Researcher: A tyrosine sits among the acidic and aliphatic residues of a helical face on bacterial hemerythrin, our target. A 75-residue minibinder is placed against that face.

Target sequence: MPRQTDTSEKTREADVYEWTERLAVGVETIDSQHRELFAAINRLLREDGGASTGEIPGVIAFLEDYVINHFGMEEVYMRRLSYPGFPFHKGEHVSFVSDFYDLRDEFDANGATPEIADRMGRFIGDWLVNHIGRVDKALGAFLREKGRK

Starting binder: MNREVFKKFYYFLYKFFRKFKRSSSDDKERAIDEAIREMRKKFREIRDELDDDEYEQLKDIMDTIIEQMKEMFRR

The predicted pose of the binder on its target:
Amino acid sequence: MPRQTDTSEKTREADVYEWTERLAVGVETIDSQHRELFAAINRLLREDGGASTGEIPGVIAFLEDYVINHFGMEEVYMRRLSYPGFPFHKGEHVSFVSDFYDLRDEFDANGATPEIADRMGRFIGDWLVNHIGRVDKALGAFLREKGRK
Amino acid sequence: MNREVFKKFYYFLYKFFRKFKRSSSDDKERAIDEAIREMRKKFREIRDELDDDEYEQLKDIMDTIIEQMKEMFRR
């Protein structure tokens, strides 16, 4: 008789940032990387107290490296195909990384707390949803016209 | 292959940019040309430690940061 209350599962089972087809830009390499980013963001938001303290630094390091590589991949497409929106799109990436490092410095100064992990995950997740909807979809349409027609 | 030089310079560029963003308007006007020269100098110093893809990625970042710094100065 499973009358045991599982107090942690209900608050952690709802992913805050779920990749859906609504977010698809239509280029599989980009969409695959977006899905992996959301998975990592949600892992950061689902981390618990003691165990999450031990895992938080690794997830943040993974996110940093993955974001750097993801932006690099998009920018290779934009540079090689002379995408007209490249200066604006790259500027959005630079601004994000600058803000990300402000949070990373706070994390380095205060340690791996659930509060800072929550702020980082929400910062990255909110930014990514908005970035995809406004600029990555335009890039996706351009790439499809140039290579996926 | 270890990307330590790439990551160190990547972080340096943003640390430099963030310091510039936090400085006063007077300090920005006085410092912008020196900041650009310093970034370009340090980038040249590590060129031989980068492969071509790393070089292009860091150069694009550096050039974008320089443009954003100039845009802040115009405001």

How do they meet?

Modeller: All structures and binding effects here are computed, with none measured in a laboratory. The tyrosine is target Y101, touched by Y10, Y11, Y14 and R18 of the binder's first helix. The binder's third helix lies against target R79, F86, K90 and V94. Each variant mutates the binder and is compared with the reference, the best design so far.

Researcher: Does Y11H with R18H improve binding over the starting reference?

Modeller: No, predicted binding declines. Binder H11 still touches target Y101. H18 hydrogen-bonds to target D102, but loses arginine's salt bridges to D102 and D105 and its contact with S98 and Y101. Histidine is shorter and mostly neutral, which may explain why a new bridge from binder K21 to D102 is not enough.

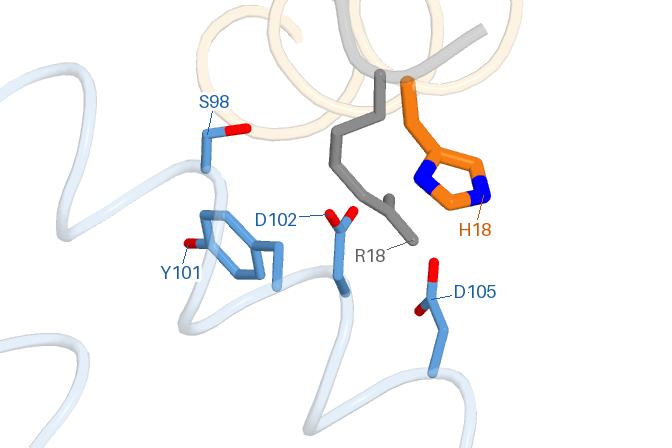
R18H beside target S98, Y101, D102 and D105, with the old side chain gray, the new one orange and target residues blue. These views use one predicted model apiece and draw its polar contacts as dashes; the text counts only contacts that most of the models share.

Researcher: Is binding lost with R18K and D60Y?

Modeller: Yes, it is predicted to fall sharply, and the binder cannot be placed reliably. Lysine keeps the charge but lacks arginine's broad guanidinium group, while tyrosine removes the acid that paired with target R79. Either could be responsible.

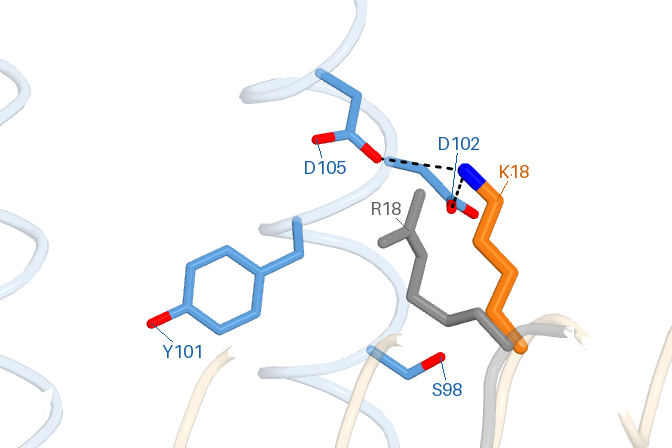
R18K near target S98, Y101, D102 and D105.

Researcher: Does F6Y with D60A lose or gain affinity?

Modeller: It loses a great deal of predicted affinity, again without a dependable pose. Binder F6 rested against target I68, where an added hydroxyl might be unwelcome. Alanine cannot replace binder D60's salt bridge to target R79, and offers less surface to F86.

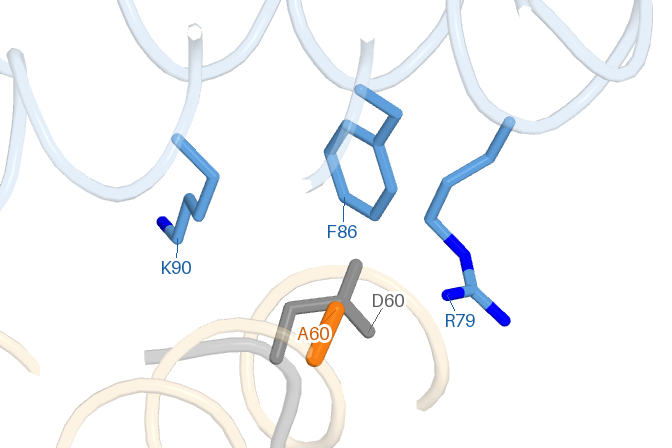
D60A near target R79, F86 and K90.

Researcher: Is F6W with R18A an improvement?

Modeller: No, it is a large predicted regression. Binder W6 keeps the contact with target I68, and binder Y11 now reaches target E64. A18, however, only grazes target D102. Losing arginine's salt bridges and packing is the likelier cause, though tryptophan may contribute.

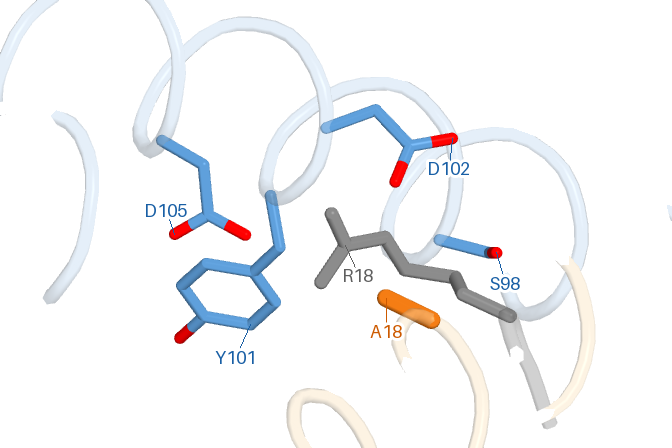
R18A near target S98, Y101, D102 and D105.

Researcher: Compared with the reference, does N2Q with Y11E bind better?

Modeller: Yes, predicted binding improves, and this becomes the reference. Binder N2, in a loop, had no lasting contact, whereas the longer Q2 hydrogen-bonds to target N69. Binder E11 gives up contact with target Y101 and sits near the like-charged E64. That looks unfavorable, so the new hydrogen bond may be the benefit, but the mutations are not separated.

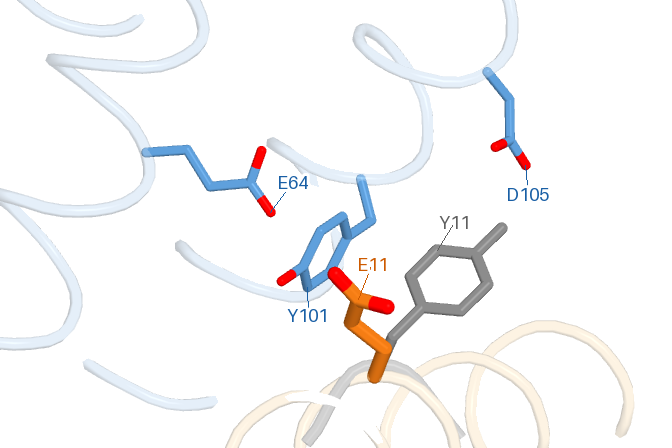
Y11E near target E64, Y101 and D105.

Researcher: Do K7N and Y14W cost binding?

Modeller: Yes, predicted binding drops steeply, leaving the pose uncertain. Binder K7 formed a salt bridge with target D65, which neutral asparagine cannot do. Binder Y14 nestled among target V94, V97, S98 and Y101, where tryptophan may be too bulky.

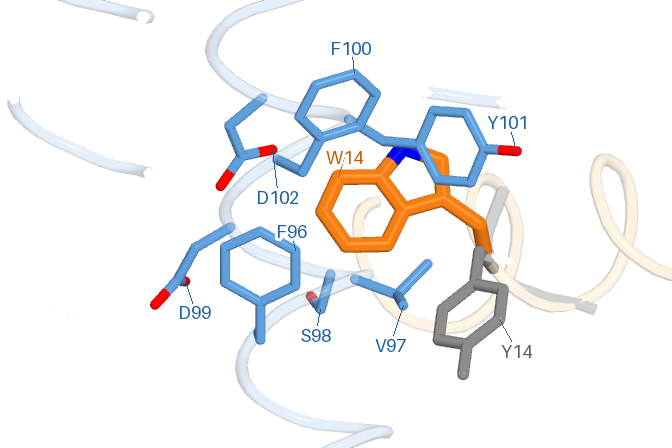
Y14W laid onto the earlier design's pose, near target V97, S98, Y101 and D102.

Researcher: Is affinity lost or gained with Q57E and I61V?

Modeller: It is predicted to be lost. Binder position 57 only brushes the target around I68, G72 and R79, whether neutral or acidic. The shorter V61 draws away from target K90, which may matter, and a new hydrogen bond from binder Q68 to the backbone of target G91 does not rescue the variant.

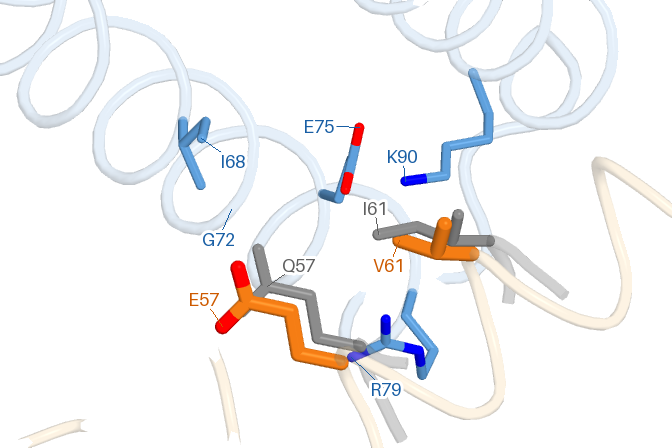
Q57E and I61V near target I68, G72, E75, R79 and K90.

Researcher: Does R22E with I61L represent an improvement?

Modeller: No, the prediction is a major regression. Binder L61 still lies against target K90. E22 loses arginine's salt bridge to target D102, and binder R18 loses its packing against target S98 and Y101. Reversing a charge beside an acidic patch plausibly unsettles this end of the helix, although leucine's share is unknown.

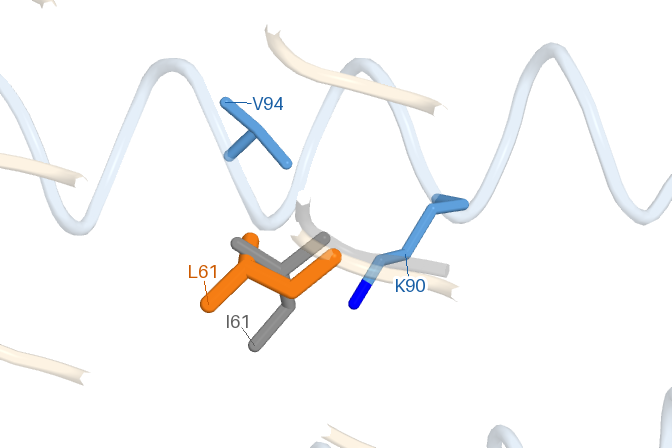
I61L near target K90 and V94.

Researcher: Does Y14E with R18K bind better than the reference?

Modeller: No, predicted binding is far weaker, and no trustworthy placement emerges. Glutamate puts a charge where the binder's ring covered target V94 and V97. Lysine replaces an arginine that bridged target D102 and D105 and hydrogen-bonded to the Y101 backbone. Both variants carrying R18K fare badly, but each has another mutation.

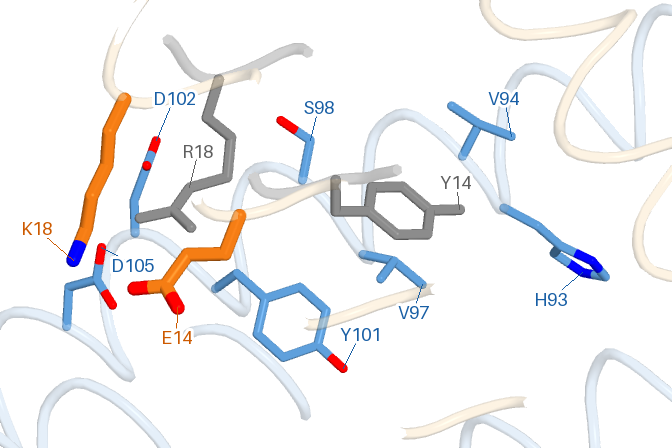
Y14E and R18K laid onto the earlier design's pose, near target V94, V97, S98, Y101, D102 and D105.

Researcher: Is binding lost with E11Q and F17Y?

Modeller: No, the prediction is a gain, and both mutations enter the reference. Binder Q11 replaces a like-charge encounter with a hydrogen bond to target E64, since an amide can donate to a carboxylate. Binder Y17 keeps phenylalanine's contacts with target V94 and S98. The visible change is at 11, but that does not establish it as the cause.

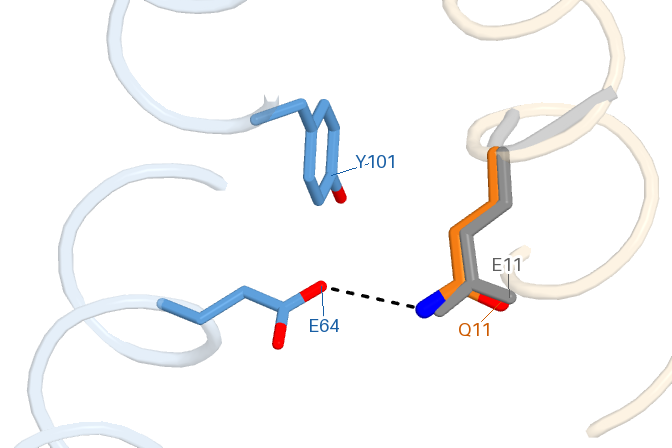
E11Q near target E64 and Y101.

Researcher: Does Q2L with Y10L lose or gain affinity?

Modeller: It loses predicted affinity. Binder L2 spreads across target D65, I68 and N69, but L10 keeps only I68, losing the ring's reach to V97 and Y101. Binder Q11 and R18 also lose hydrogen bonds, and binder D53 loses its bridge to target R80. These scattered changes suggest that the whole binder shifts.

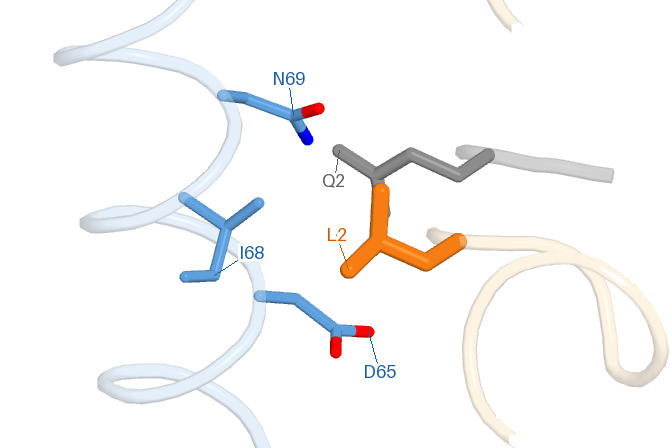
Q2L near target D65, I68 and N69.

Researcher: Is Y14F with I61T an improvement?

Modeller: Yes, a predicted improvement, and it becomes the reference. Binder F14 keeps the contacts with target V94, V97, S98 and Y101, so the hydroxyl appears dispensable. Binder T61 hydrogen-bonds to target K90, where isoleucine offered only nonpolar contact, and binder Q57 gains a hydrogen bond to the target I68 backbone. Either mutation could supply the benefit.

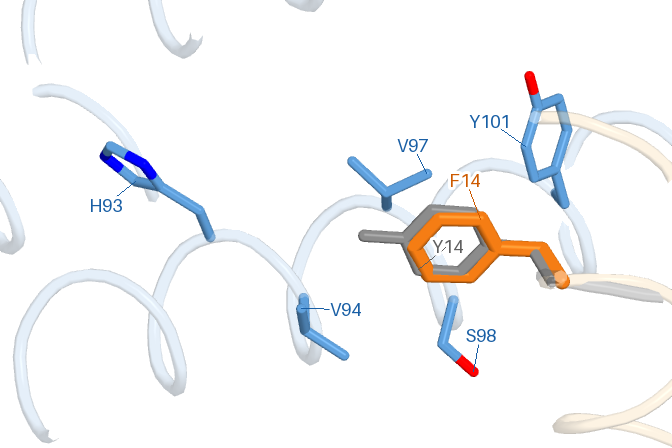
Y14F near target H93, V94, V97, S98 and Y101.

Researcher: Against that reference, does Q11E with E56Y improve binding?

Modeller: No, predicted binding is on a par, so the reference stays. Binder E11 trades the hydrogen bond to target E64 for charge repulsion, but gains a salt bridge to target R104, which may compensate. Binder Y56 stays against target R79 without glutamate's salt bridge.

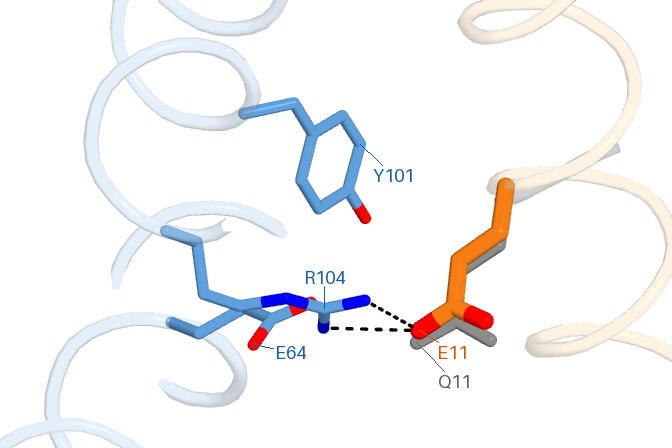
Q11E near target E64, Y101 and R104.

Researcher: Is binding lost with Y10F and Q11E?

Modeller: No, it is predicted to be preserved, and the reference is unchanged. Binder F10 keeps target I68 and V97 and also touches Y101, while E11 makes the same trade as before. Glutamate's apparent tolerance here cautions against crediting the earlier gain to Q11 alone.

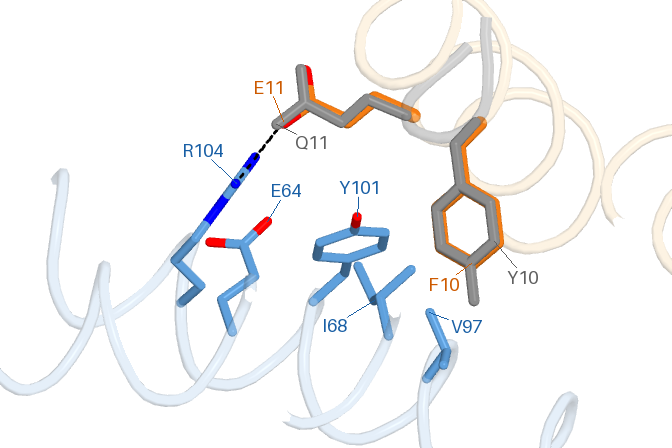
Y10F and Q11E near target E64, I68, V97, Y101 and R104.

Researcher: Does V5T with Y10I lose or gain affinity?

Modeller: Neither, according to the prediction, so neither mutation is kept. Binder position 5 has no persistent target contact either way. Binder I10 touches target Y101 instead of I68 and V97, while binder Q11 and E56 lose their polar links to target E64 and R79. The contacts do not explain why this costs so little.

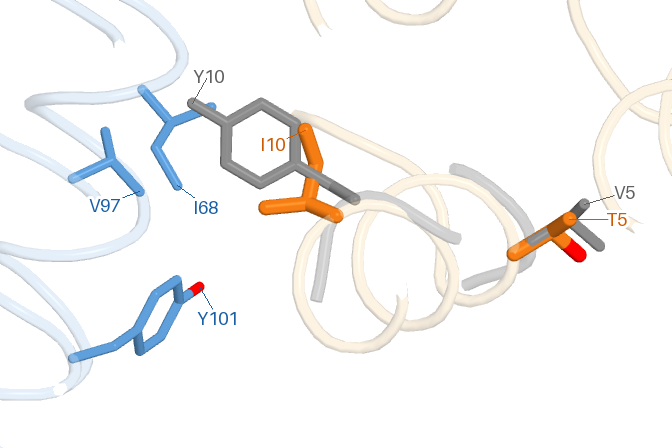
Y10I and V5T, with target I68, V97 and Y101.

Researcher: Does K21F with D60A represent an improvement?

Modeller: No, it is a predicted regression. Binder F21 cannot make lysine's hydrogen bond to target S98 and finds no stable contact instead. Binder A60 loses the salt bridge and only skims target R79, F86 and K90. Removing polar links from both helices probably accounts for the decline.

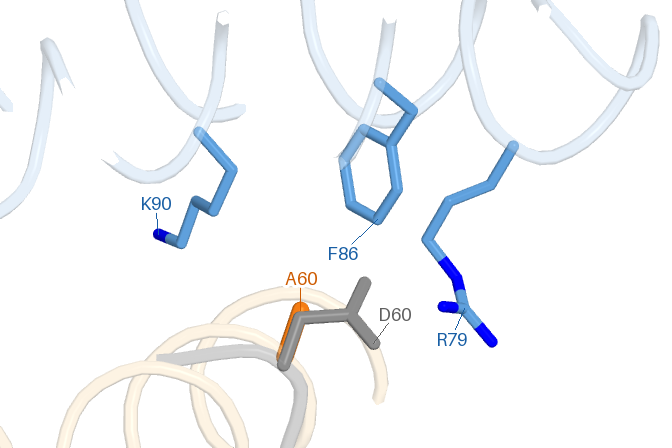
D60A near target R79, F86 and K90.

Researcher: Compared with the reference, does Q57N with I65M bind better?

Modeller: No, predicted binding is about level, and the reference stands. The shorter binder N57 loses the hydrogen bond to the target I68 backbone and loosens against G72. Binder M65 settles against target V94, which isoleucine hardly reached. The effects may cancel.

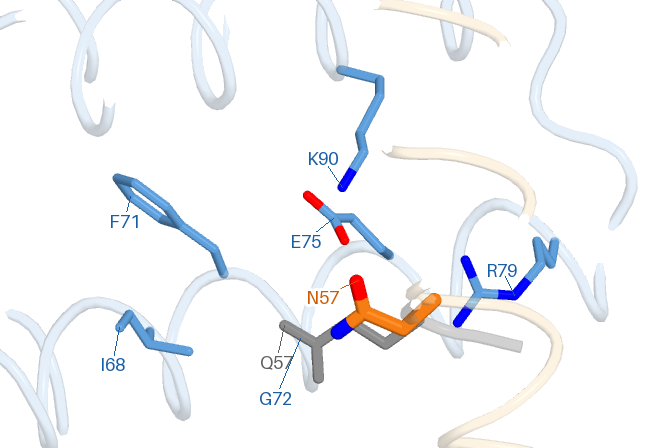
Q57N near target I68, G72, E75, R79 and K90.

Researcher: Which design is best overall?

Modeller: The one carrying N2Q, Y11Q, Y14F, F17Y and I61T relative to the start. Its predicted binding is far better, and its interface is modelled with confidence.

Final binder: MQREVFKKFYQFLFKFYRKFKRSSSDDKERAIDEAIREMRKKFREIRDELDDDEYEQLKDTMDTIIEQMKEMFRR

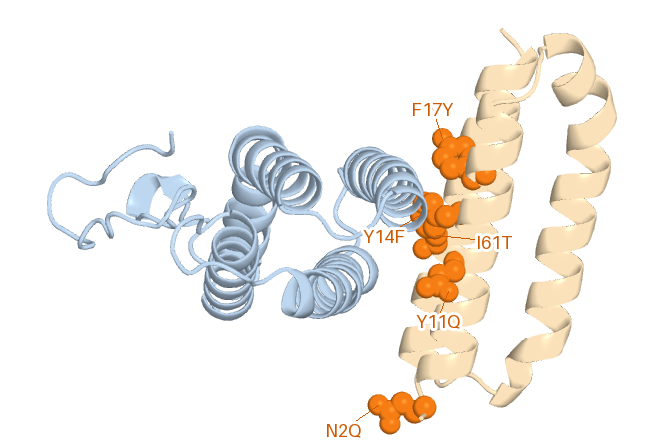
The final complex, with the target pale blue, the binder pale orange and side chains that differ from the start as orange spheres.

Researcher: What does this target want from a binder?

Modeller: The predictions favor a hydrophobic center bordered by complementary charges, though paired mutations leave individual contributions uncertain. At the center, they favor phenylalanine at binder 14 among target V94, V97, S98 and Y101, flanked by aromatic rings at binder 6 and 17. Binder 10 accepts tyrosine, phenylalanine or isoleucine.

At the borders, they favor binder R18 and R22 facing the target's acidic D102 and D105 patch, binder K7 against target D65, and binder K21 donating to target S98. On the third helix, they favor binder D60 against target R79, supported by binder D53 and E56 near target R80 and R79, and a small polar residue, binder T61, beside target K90. Binder 11 can be glutamine or glutamate.

The predictions argue against replacing binder R18, even with lysine, reversing the charge at 22, removing the acid at 60, or putting tryptophan or glutamate at 14. Every variant containing one of those mutations is predicted to bind more weakly than its reference.